# Supplementary Note: Single and Paired Mutations in a Nanobody Modelled Against the Endoribonuclease YbeY

The target is the endoribonuclease YbeY from a Rhodospirillaceae bacterium, and the binder is a nanobody. Both chains are numbered sequentially from their first residue, so the nanobody positions do not follow an antibody numbering scheme.

Target sequence (YbeY): MADSIIIDISVDETLAEDVPDELLESVASLARCAWSWINKSEETAEISLLLTGDAHMRELNKIYRDQDRPTNVLSFVSEEVEAPKADNAPILLGDIVLAYGIIGEEAKRHGKTFADHICHMAVHGVLHLAGYDHETGAEAEKMRVLETEILAAAGIGDPYQNWIDGAA

Starting nanobody sequence: EVQLVESGGGVVQPGGSLRLSCVASRISLSLIRIAWYRQTPGNQRDWLATIGPNGITRYADSVKGRFTVSRDNAKNTVYLQMNSLRPEDTALYYCRDGYGKYWGQGTLVTVSS

Co-folded model of the target and the binder:
């Protein structure tokens, strides 16, 4: 019904690379798909997505995670406990930040298109906002299965195919 | 350490206007979402408005049409323009970063005759 989800996608204005509109649409589409796959609520949700460079990702990772290095994706679960569902106010789920450079390097290393890999990272980020985690082996397996299902529904191949990242 | 500092609160008559400011330090507002909240004694903080890095805004129905959030990245500042103020708008007003770690200390708005 009012099952809409608001994907607020932004590109860091200091990002040197041009980001095609088609890529932004794909990222937003996959984030929306991921949320509707797992969402059990009828409340309108909001998710913020930011594509940024590695330097700014490093800054965020340092400030918010105490790790002075860039990373491919950061997710920030909203800590705003919703008041009684008021009016039309969306439920803020949180923020996803994607590091354009690192994601590109990872895509090359793993033989994936950039578009497929960044969409996978967006799906991964949405699952984190929804409370999924990979701290334990069981949690990691559940999350990987879910990611694979969501991506397959969007026509993206299994990101966890048994590719040799190094000798097993 | 990131800091958020609100200012611009004060006493105003019903129907009046105020503009609140939220100045950020040690992080660029171009990278983060900022939201405004208010709190009356004994109650939870109520979300009022949000502005994202791309300038997209959202408003709670209770303030839609009366409050406007805006951003000036050159000054690393977010504003809350409050018009047509009512006694029920009396509250402590806070800004918060969208990544959920930092709150300002708040600025008091009192609407009274």

Every structure and every binding outcome below is a computer prediction, not a laboratory result. Whether any of these designs really binds is unknown.

The modelled site on YbeY mixes greasy and acidic surface. L60, I63 and Y64 lie in helices, alongside H56 and E59. L50, F76 and V97 lie in strands, with D8, E46 and D95 among them, and loops add E79, E80 and L92.

The starting nanobody meets this surface with all three CDRs. In CDR1, I27 packs against target I63 and Y64, L31 against H56, and R33 against L92 while forming a salt bridge with D95. In CDR2, N54 hydrogen-bonds to S10 and R58 pairs with E46. In CDR3, R96 pairs with E79, D97 hydrogen-bonds to Y64, and Y99 lies against L60, Y64, F76, D95 and V97. K101 and Y102 also contact the I63 and Y64 region.

Each trial below changes the best design so far, called the incumbent, and is compared with it.

## 1. Y99K

This mutation replaces a CDR3 tyrosine with lysine, and it is predicted to be deleterious. In the incumbent, Y99 packs against target L60, Y64, F76, D95 and V97. K99 still touches L60, Y64 and F76 but loses D95 and V97. A likely reason is that a flexible, charged chain suits this largely greasy surface less well than an aromatic ring. The incumbent stays as it is.

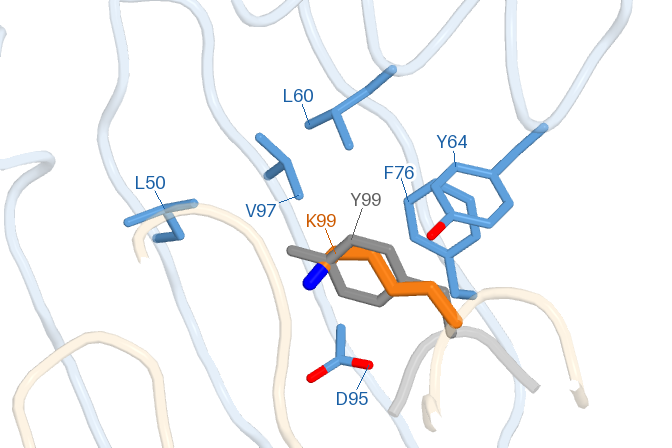
Close-up of Y99K, with the old side chain gray, the new one orange and target residues blue, including L60, Y64, F76, D95 and V97. In every panel, a dashed line is a polar contact in that particular model; the description keeps to bonds found in a majority of the models.

## 2. R33F

Here a CDR1 arginine becomes phenylalanine, and the variant is far less likely to bind, by the model. R33 packs on target L92 and forms a salt bridge with D95. With F33, the model finds no placement it can trust, so there are no new contacts to read. Phenylalanine carries no charge and cannot pair with D95, which probably accounts for much of the loss. The incumbent is kept.

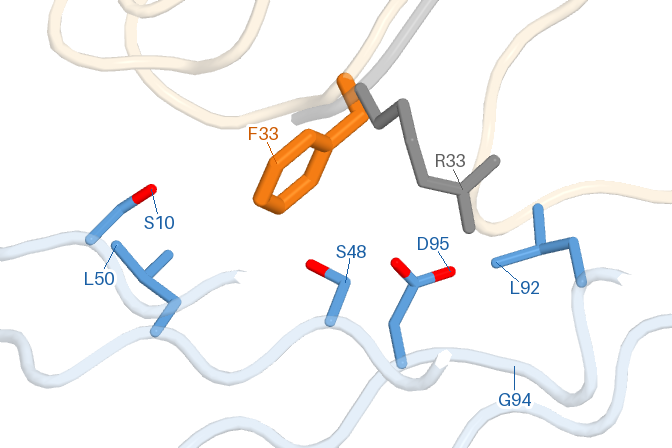
Close-up of R33F, with target residues including L92 and D95.

## 3. Y99V + G100L

Two neighboring CDR3 mutations are made together, and the pair is predicted to be strongly deleterious. Before the change, Y99 covers target L60, Y64, F76, D95 and V97, while G100 only comes near E79. Afterward, neither V99 nor L100 has a reliable modelled position. Valine is greasy but much smaller than tyrosine and has no ring, so it may cover this surface poorly. Because L100 arrives at the same time, the damage cannot be assigned to either mutation, and the incumbent remains.

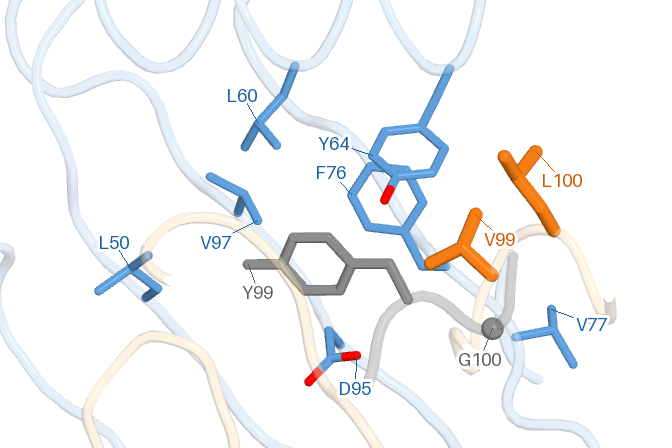
Close-up of Y99V + G100L, with target residues including L60, Y64, F76, D95 and V97.

## 4. D97G

This trial swaps a CDR3 aspartate for glycine, a mutation predicted to be strongly deleterious. D97 hydrogen-bonds to target Y64 in the incumbent. Glycine has no side chain with which to make that bond, and the model no longer places the variant with any assurance. Losing the bond is the simplest inferred cause, though a single hydrogen bond may not explain so large an effect. The incumbent is unchanged.

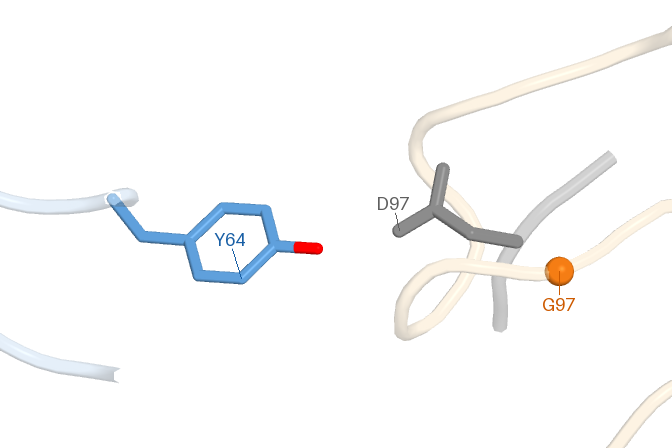
Close-up of D97G, with target residue Y64.

## 5. I56K

In CDR2, isoleucine 56 becomes lysine, and the change is predicted to be beneficial. I56 sits near target D8 without making a firm contact. K56 is only loosely engaged too, but it lies near I6, D8 and E46, and elsewhere L31 now packs on D12. The probable advantage is charge: a positive side chain suits a neighborhood containing two acids better than a greasy one does. The design with K56 becomes the new incumbent.

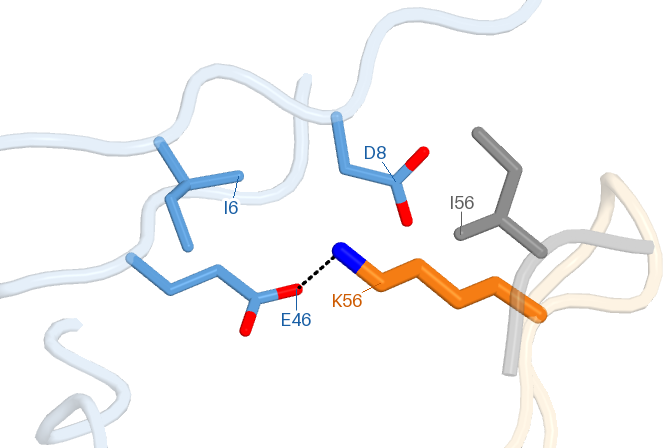
Close-up of I56K, with target residues I6, D8 and E46.

## 6. Y99F

Tyrosine 99 returns to the test, this time as phenylalanine, and the variant is more likely to bind, by the model. Y99 packs on target L60, Y64, F76 and D95 in this incumbent. F99 keeps Y64, F76 and D95 but gives up L60, which L31 of the nanobody now contacts while leaving D12. Phenylalanine retains the aromatic ring and drops a hydroxyl for which no hydrogen bond to the target is seen, so the less polar side chain may simply suit the surface better. F99 is carried forward.

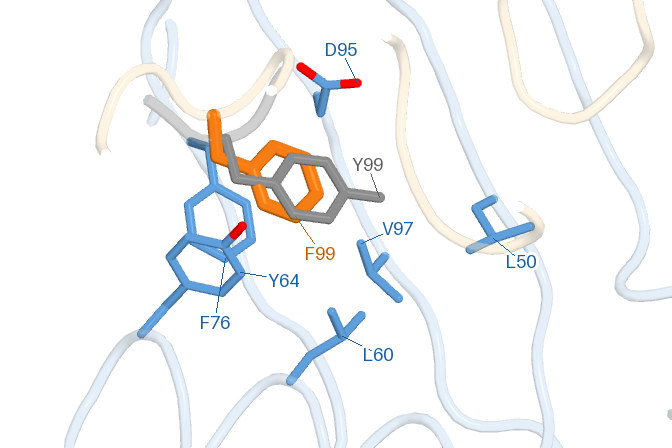
Close-up of Y99F, with target residues including L60, Y64, F76 and D95.

## 7. F99R

Replacing phenylalanine 99 with arginine is predicted to be deleterious. F99 packs on target Y64, F76 and D95. R99 still lies against Y64 and F76 and even forms a salt bridge with D95, but contacts made by other nanobody residues disappear: V2 with I63, I27 with Y64, and L31 with L50. It seems that one charge pair does not repay the loss of an aromatic ring here. The incumbent keeps F99.

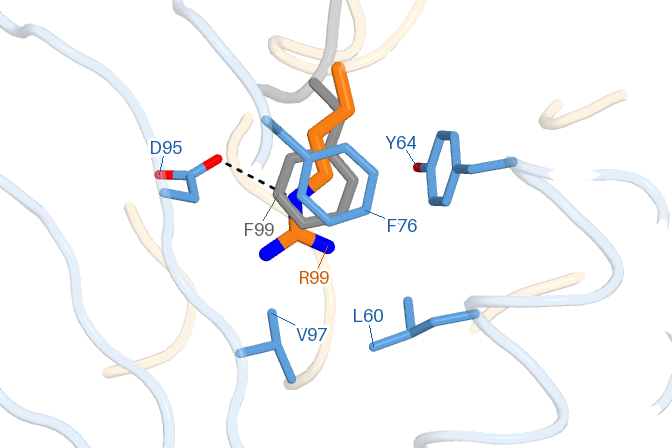
Close-up of F99R, with target residues including Y64, F76 and D95.

## 8. S28T

This CDR1 mutation, serine to threonine, is predicted to be beneficial. S28 lies close to target E59 without a firm contact. T28 hydrogen-bonds to E59 through both its backbone and its side chain. Those bonds offer a plausible reason for the gain, although serine also has a hydroxyl, and the contacts do not show why only threonine engages. T28 joins the incumbent.

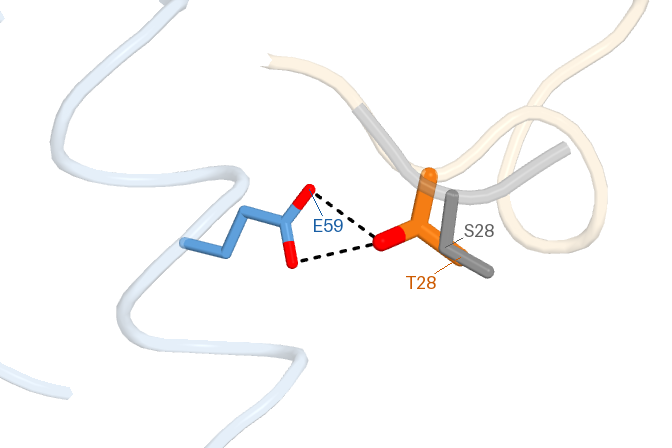
Close-up of S28T, with target residue E59.

## 9. N54S + F99W

A CDR2 mutation and a CDR3 mutation are combined, and the pair is predicted to be beneficial. N54 packs on target S10, whereas S54 hydrogen-bonds to D8. F99 packs on Y64, F76 and D95; W99 covers those residues, adds L60 and hydrogen-bonds to D95. Nearby, K56 now packs on E46 and R58 on L92. Tryptophan offers a larger aromatic surface plus a polar group, which plausibly suits a greasy patch beside an acid. Still, the gain belongs to the pair, since neither mutation is tested alone. Both go into the new incumbent.

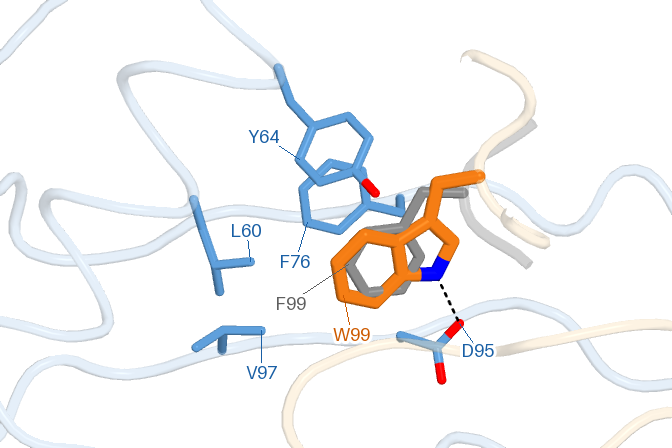
Close-up of F99W from the pair N54S + F99W, with target residues L60, Y64, F76, D95 and V97.

## 10. P53Y

Proline 53 in CDR2 becomes tyrosine, and the model rates the variant less likely to bind. P53 packs only on target L50. Y53 reaches S10, S48, L50 and D95, and hydrogen-bonds to the backbone of S48. T50 also gains E80 and W99 gains V97, while K56 loses its packing on D8. By contacts alone this looks like an improvement, so they do not explain the result; the bulk of the new side chain may carry a cost they do not show. P53 stays in the incumbent.

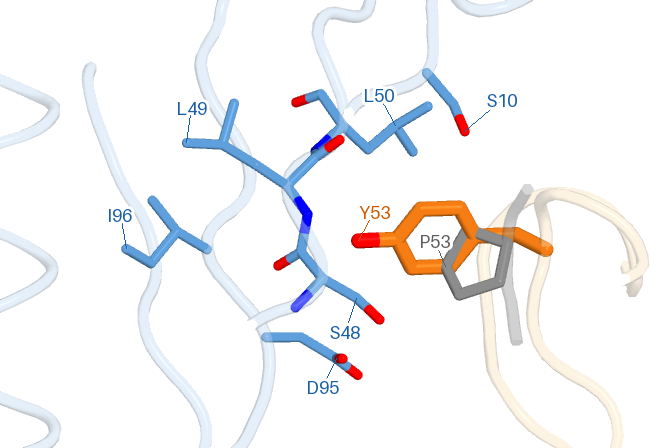
Close-up of P53Y, with target residues including S10, S48, L50 and D95.

## 11. S54R

Here CDR2 serine 54 is exchanged for arginine, with a predicted effect that is strongly deleterious. S54 hydrogen-bonds to target D8; R54 packs on S10 instead and makes no salt bridge with D8. T28 loses its backbone hydrogen bond to E59, L31 leaves L60, and K56 leaves D8. New contacts from Y37 and R96 to E79, and from W99 to V97, do not make up for this. Arginine's size is the likely problem, because its charge alone should be welcome near an acid. The incumbent retains S54.

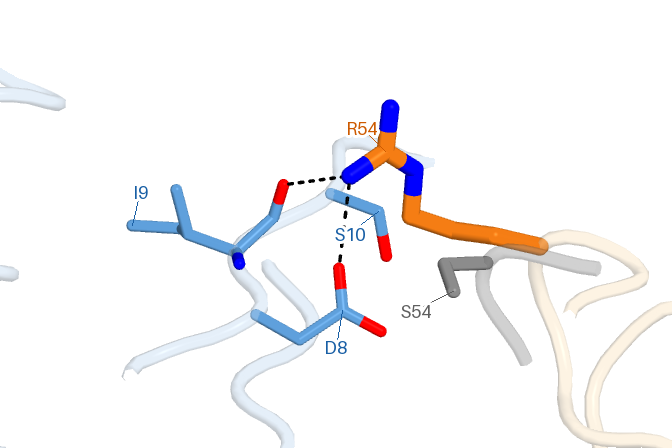
Close-up of S54R, with target residues D8, I9 and S10.

## 12. G100P

Glycine 100 in CDR3 is changed to proline, and the mutation is predicted to be neutral. G100 lies near target E79 without firm contact, while P100 packs against it. That extra contact appears to be worth little, perhaps because proline has no charge to offer the acid. With no predicted gain, the incumbent keeps G100.

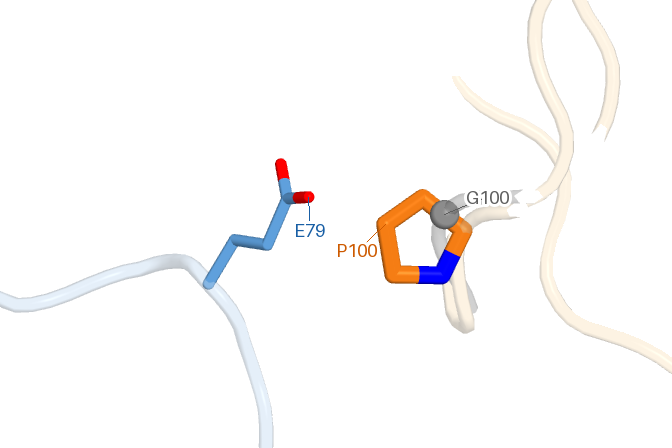
Close-up of G100P, with target residue E79.

## 13. K56G + D97Y

This trial pairs a CDR2 mutation with a CDR3 mutation, and together they are predicted to be strongly deleterious. In the incumbent, K56 packs on target D8 and E46 and forms a salt bridge with E46, while D97 hydrogen-bonds to Y64 and packs on it. The model cannot settle on a position for the variant. Glycine removes a positive charge facing acids, and tyrosine removes a negative charge beside Y64; either loss could matter, and this trial does not separate them. The incumbent stands.

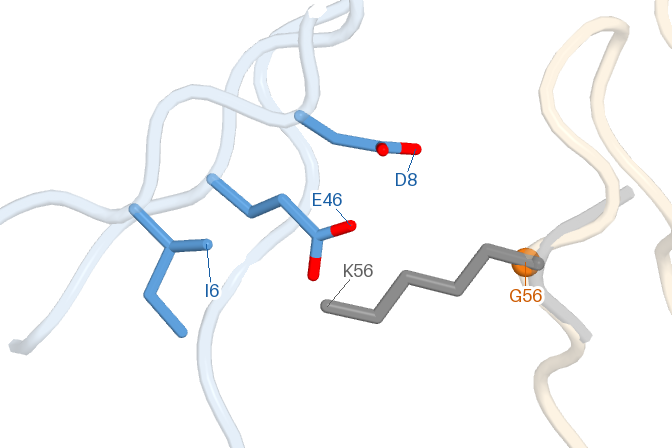
Close-up of K56G from the pair K56G + D97Y, with the variant laid onto the earlier design's pose and target residues I6, D8 and E46.

## 14. P53W + Y102M

CDR2 proline 53 becomes tryptophan while CDR3 tyrosine 102 becomes methionine, and the pair is predicted to be deleterious. P53 packs on target L50; W53 spreads over S48, L49, L50, D95 and V97. Y102 packs on I63, whereas M102 only comes near Y64. I32 gains Y64, but I27 loses it, W47 loses E80 and K56 loses D8. A bulky ring at 53 again brings more local contact without a predicted benefit, though the share owed to M102 is unknown. Neither mutation is kept.

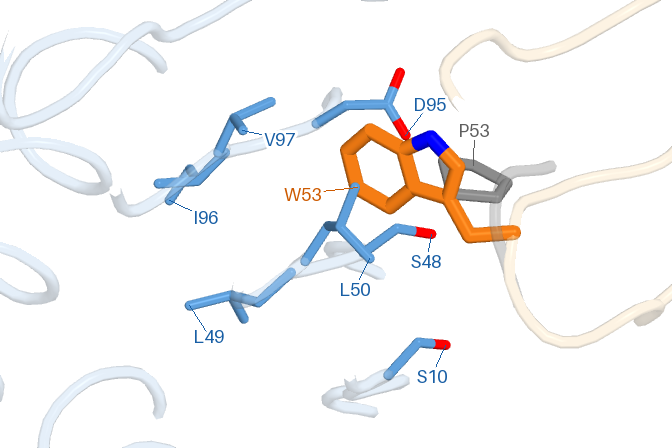
Close-up of P53W from the pair P53W + Y102M, with target residues including S48, L49, L50, D95 and V97.

## 15. R33K + R58P

Two arginines are replaced, one in CDR1 and one in CDR2, and the variant is less likely to bind, by the model. R33 packs on target L92 and pairs with D95; K33 keeps the salt bridge but not the packing. R58 forms salt bridges with E46 and E80, hydrogen-bonds to the backbone of P90 and packs on L92, whereas P58 holds no lasting contact with the target. The whole pose shifts: L31 and I32 pick up contacts with the H56, E59 and Y64 region, while V2 loses I63, I27 loses Y64 and T28 loses its backbone bond to E59. The missing charge at 58 is a reasonable suspect, but the pair leaves it unproven. The incumbent keeps both arginines.

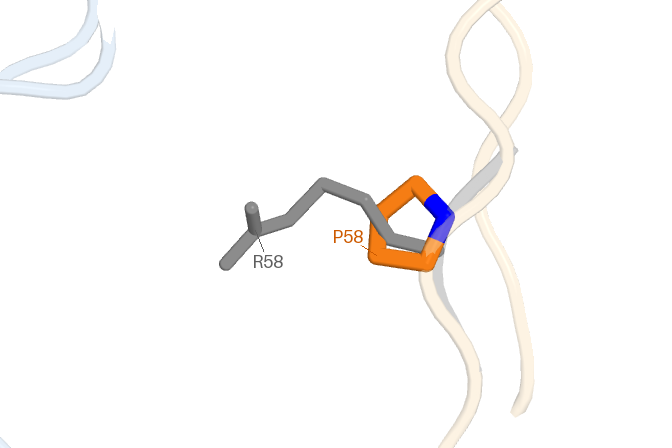
Close-up of R58P from the pair R33K + R58P, with the old binder laid onto the new pose and no target residue close enough to be drawn.

## 16. D97Y

CDR3 aspartate 97 becomes tyrosine on its own, and this single mutation is predicted to be strongly deleterious. D97 hydrogen-bonds to target Y64 and packs on it; for Y97 the model offers no dependable placement. Tyrosine is larger and lacks aspartate's negative charge, so it is probably a poor substitute beside Y64. This mutation alone is enough for a large predicted loss, which leaves the contribution of K56G in the earlier pair undetermined. The incumbent is retained.

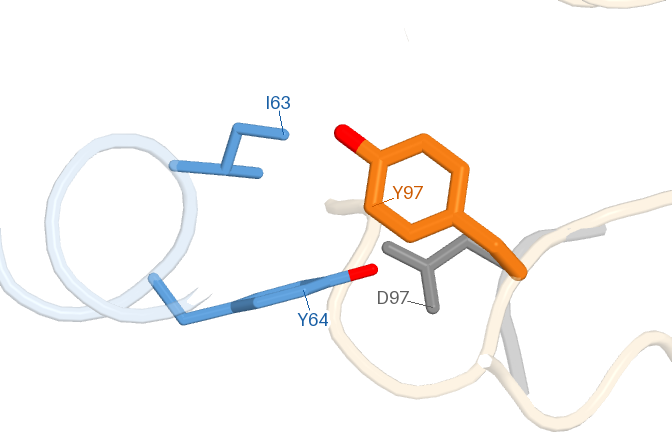
Close-up of D97Y, with the variant laid onto the earlier design's pose and target residues I63 and Y64.

## The best design

The best design is the incumbent established by N54S + F99W. Relative to the start it carries S28T, N54S, I56K and Y99W, and it is predicted to be a far better binder than the starting nanobody.

Final nanobody sequence: EVQLVESGGGVVQPGGSLRLSCVASRITLSLIRIAWYRQTPGNQRDWLATIGPSGKTRYADSVKGRFTVSRDNAKNTVYLQMNSLRPEDTALYYCRDGWGKYWGQGTLVTVSS

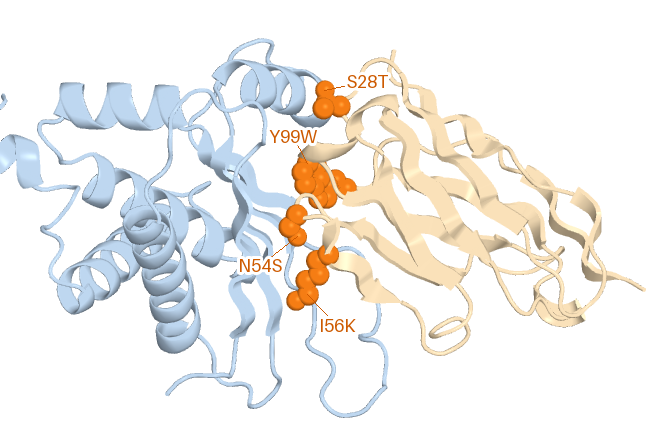
The whole final complex, with the target pale blue, the binder pale orange and the side chains that differ from the start shown as orange spheres.

## What this target wants from a binder

The predictions favor a nanobody that sets an aromatic side chain against the greasy patch of YbeY and places well-chosen polar and charged groups against its acids. Position 99 shows this most clearly. Phenylalanine improves on tyrosine, and tryptophan, which meets target L60, Y64, F76 and D95, belongs to the best design, though it arrived together with N54S. Lysine and arginine do worse there, even when arginine pairs with D95. Valine appears only in a failed pair.

Position 97 favors aspartate facing target Y64, since both glycine and tyrosine bring large predicted losses. Position 33 favors a positive side chain that can pair with D95: phenylalanine is strongly unfavorable, while lysine is tested only alongside R58P. Arginine at 58, facing E46 and E80, looks valuable for its charge, but that same pair is its only test.

Lysine at 56 suits the acids D8 and E46, and threonine at 28 suits E59. Position 54 appears to want something small and polar near D8; arginine is strongly unfavorable, and serine's own share of its paired gain is unknown. At 53, compact proline is preferred to tyrosine, and tryptophan fares no better in a pair. Position 100 tolerates proline without benefit.

The broader lesson is to avoid judging a mutation by how much surface it touches. Bulky side chains at 53 gain contacts yet lose predicted binding, and a new salt bridge at 99 does not replace a well-matched ring.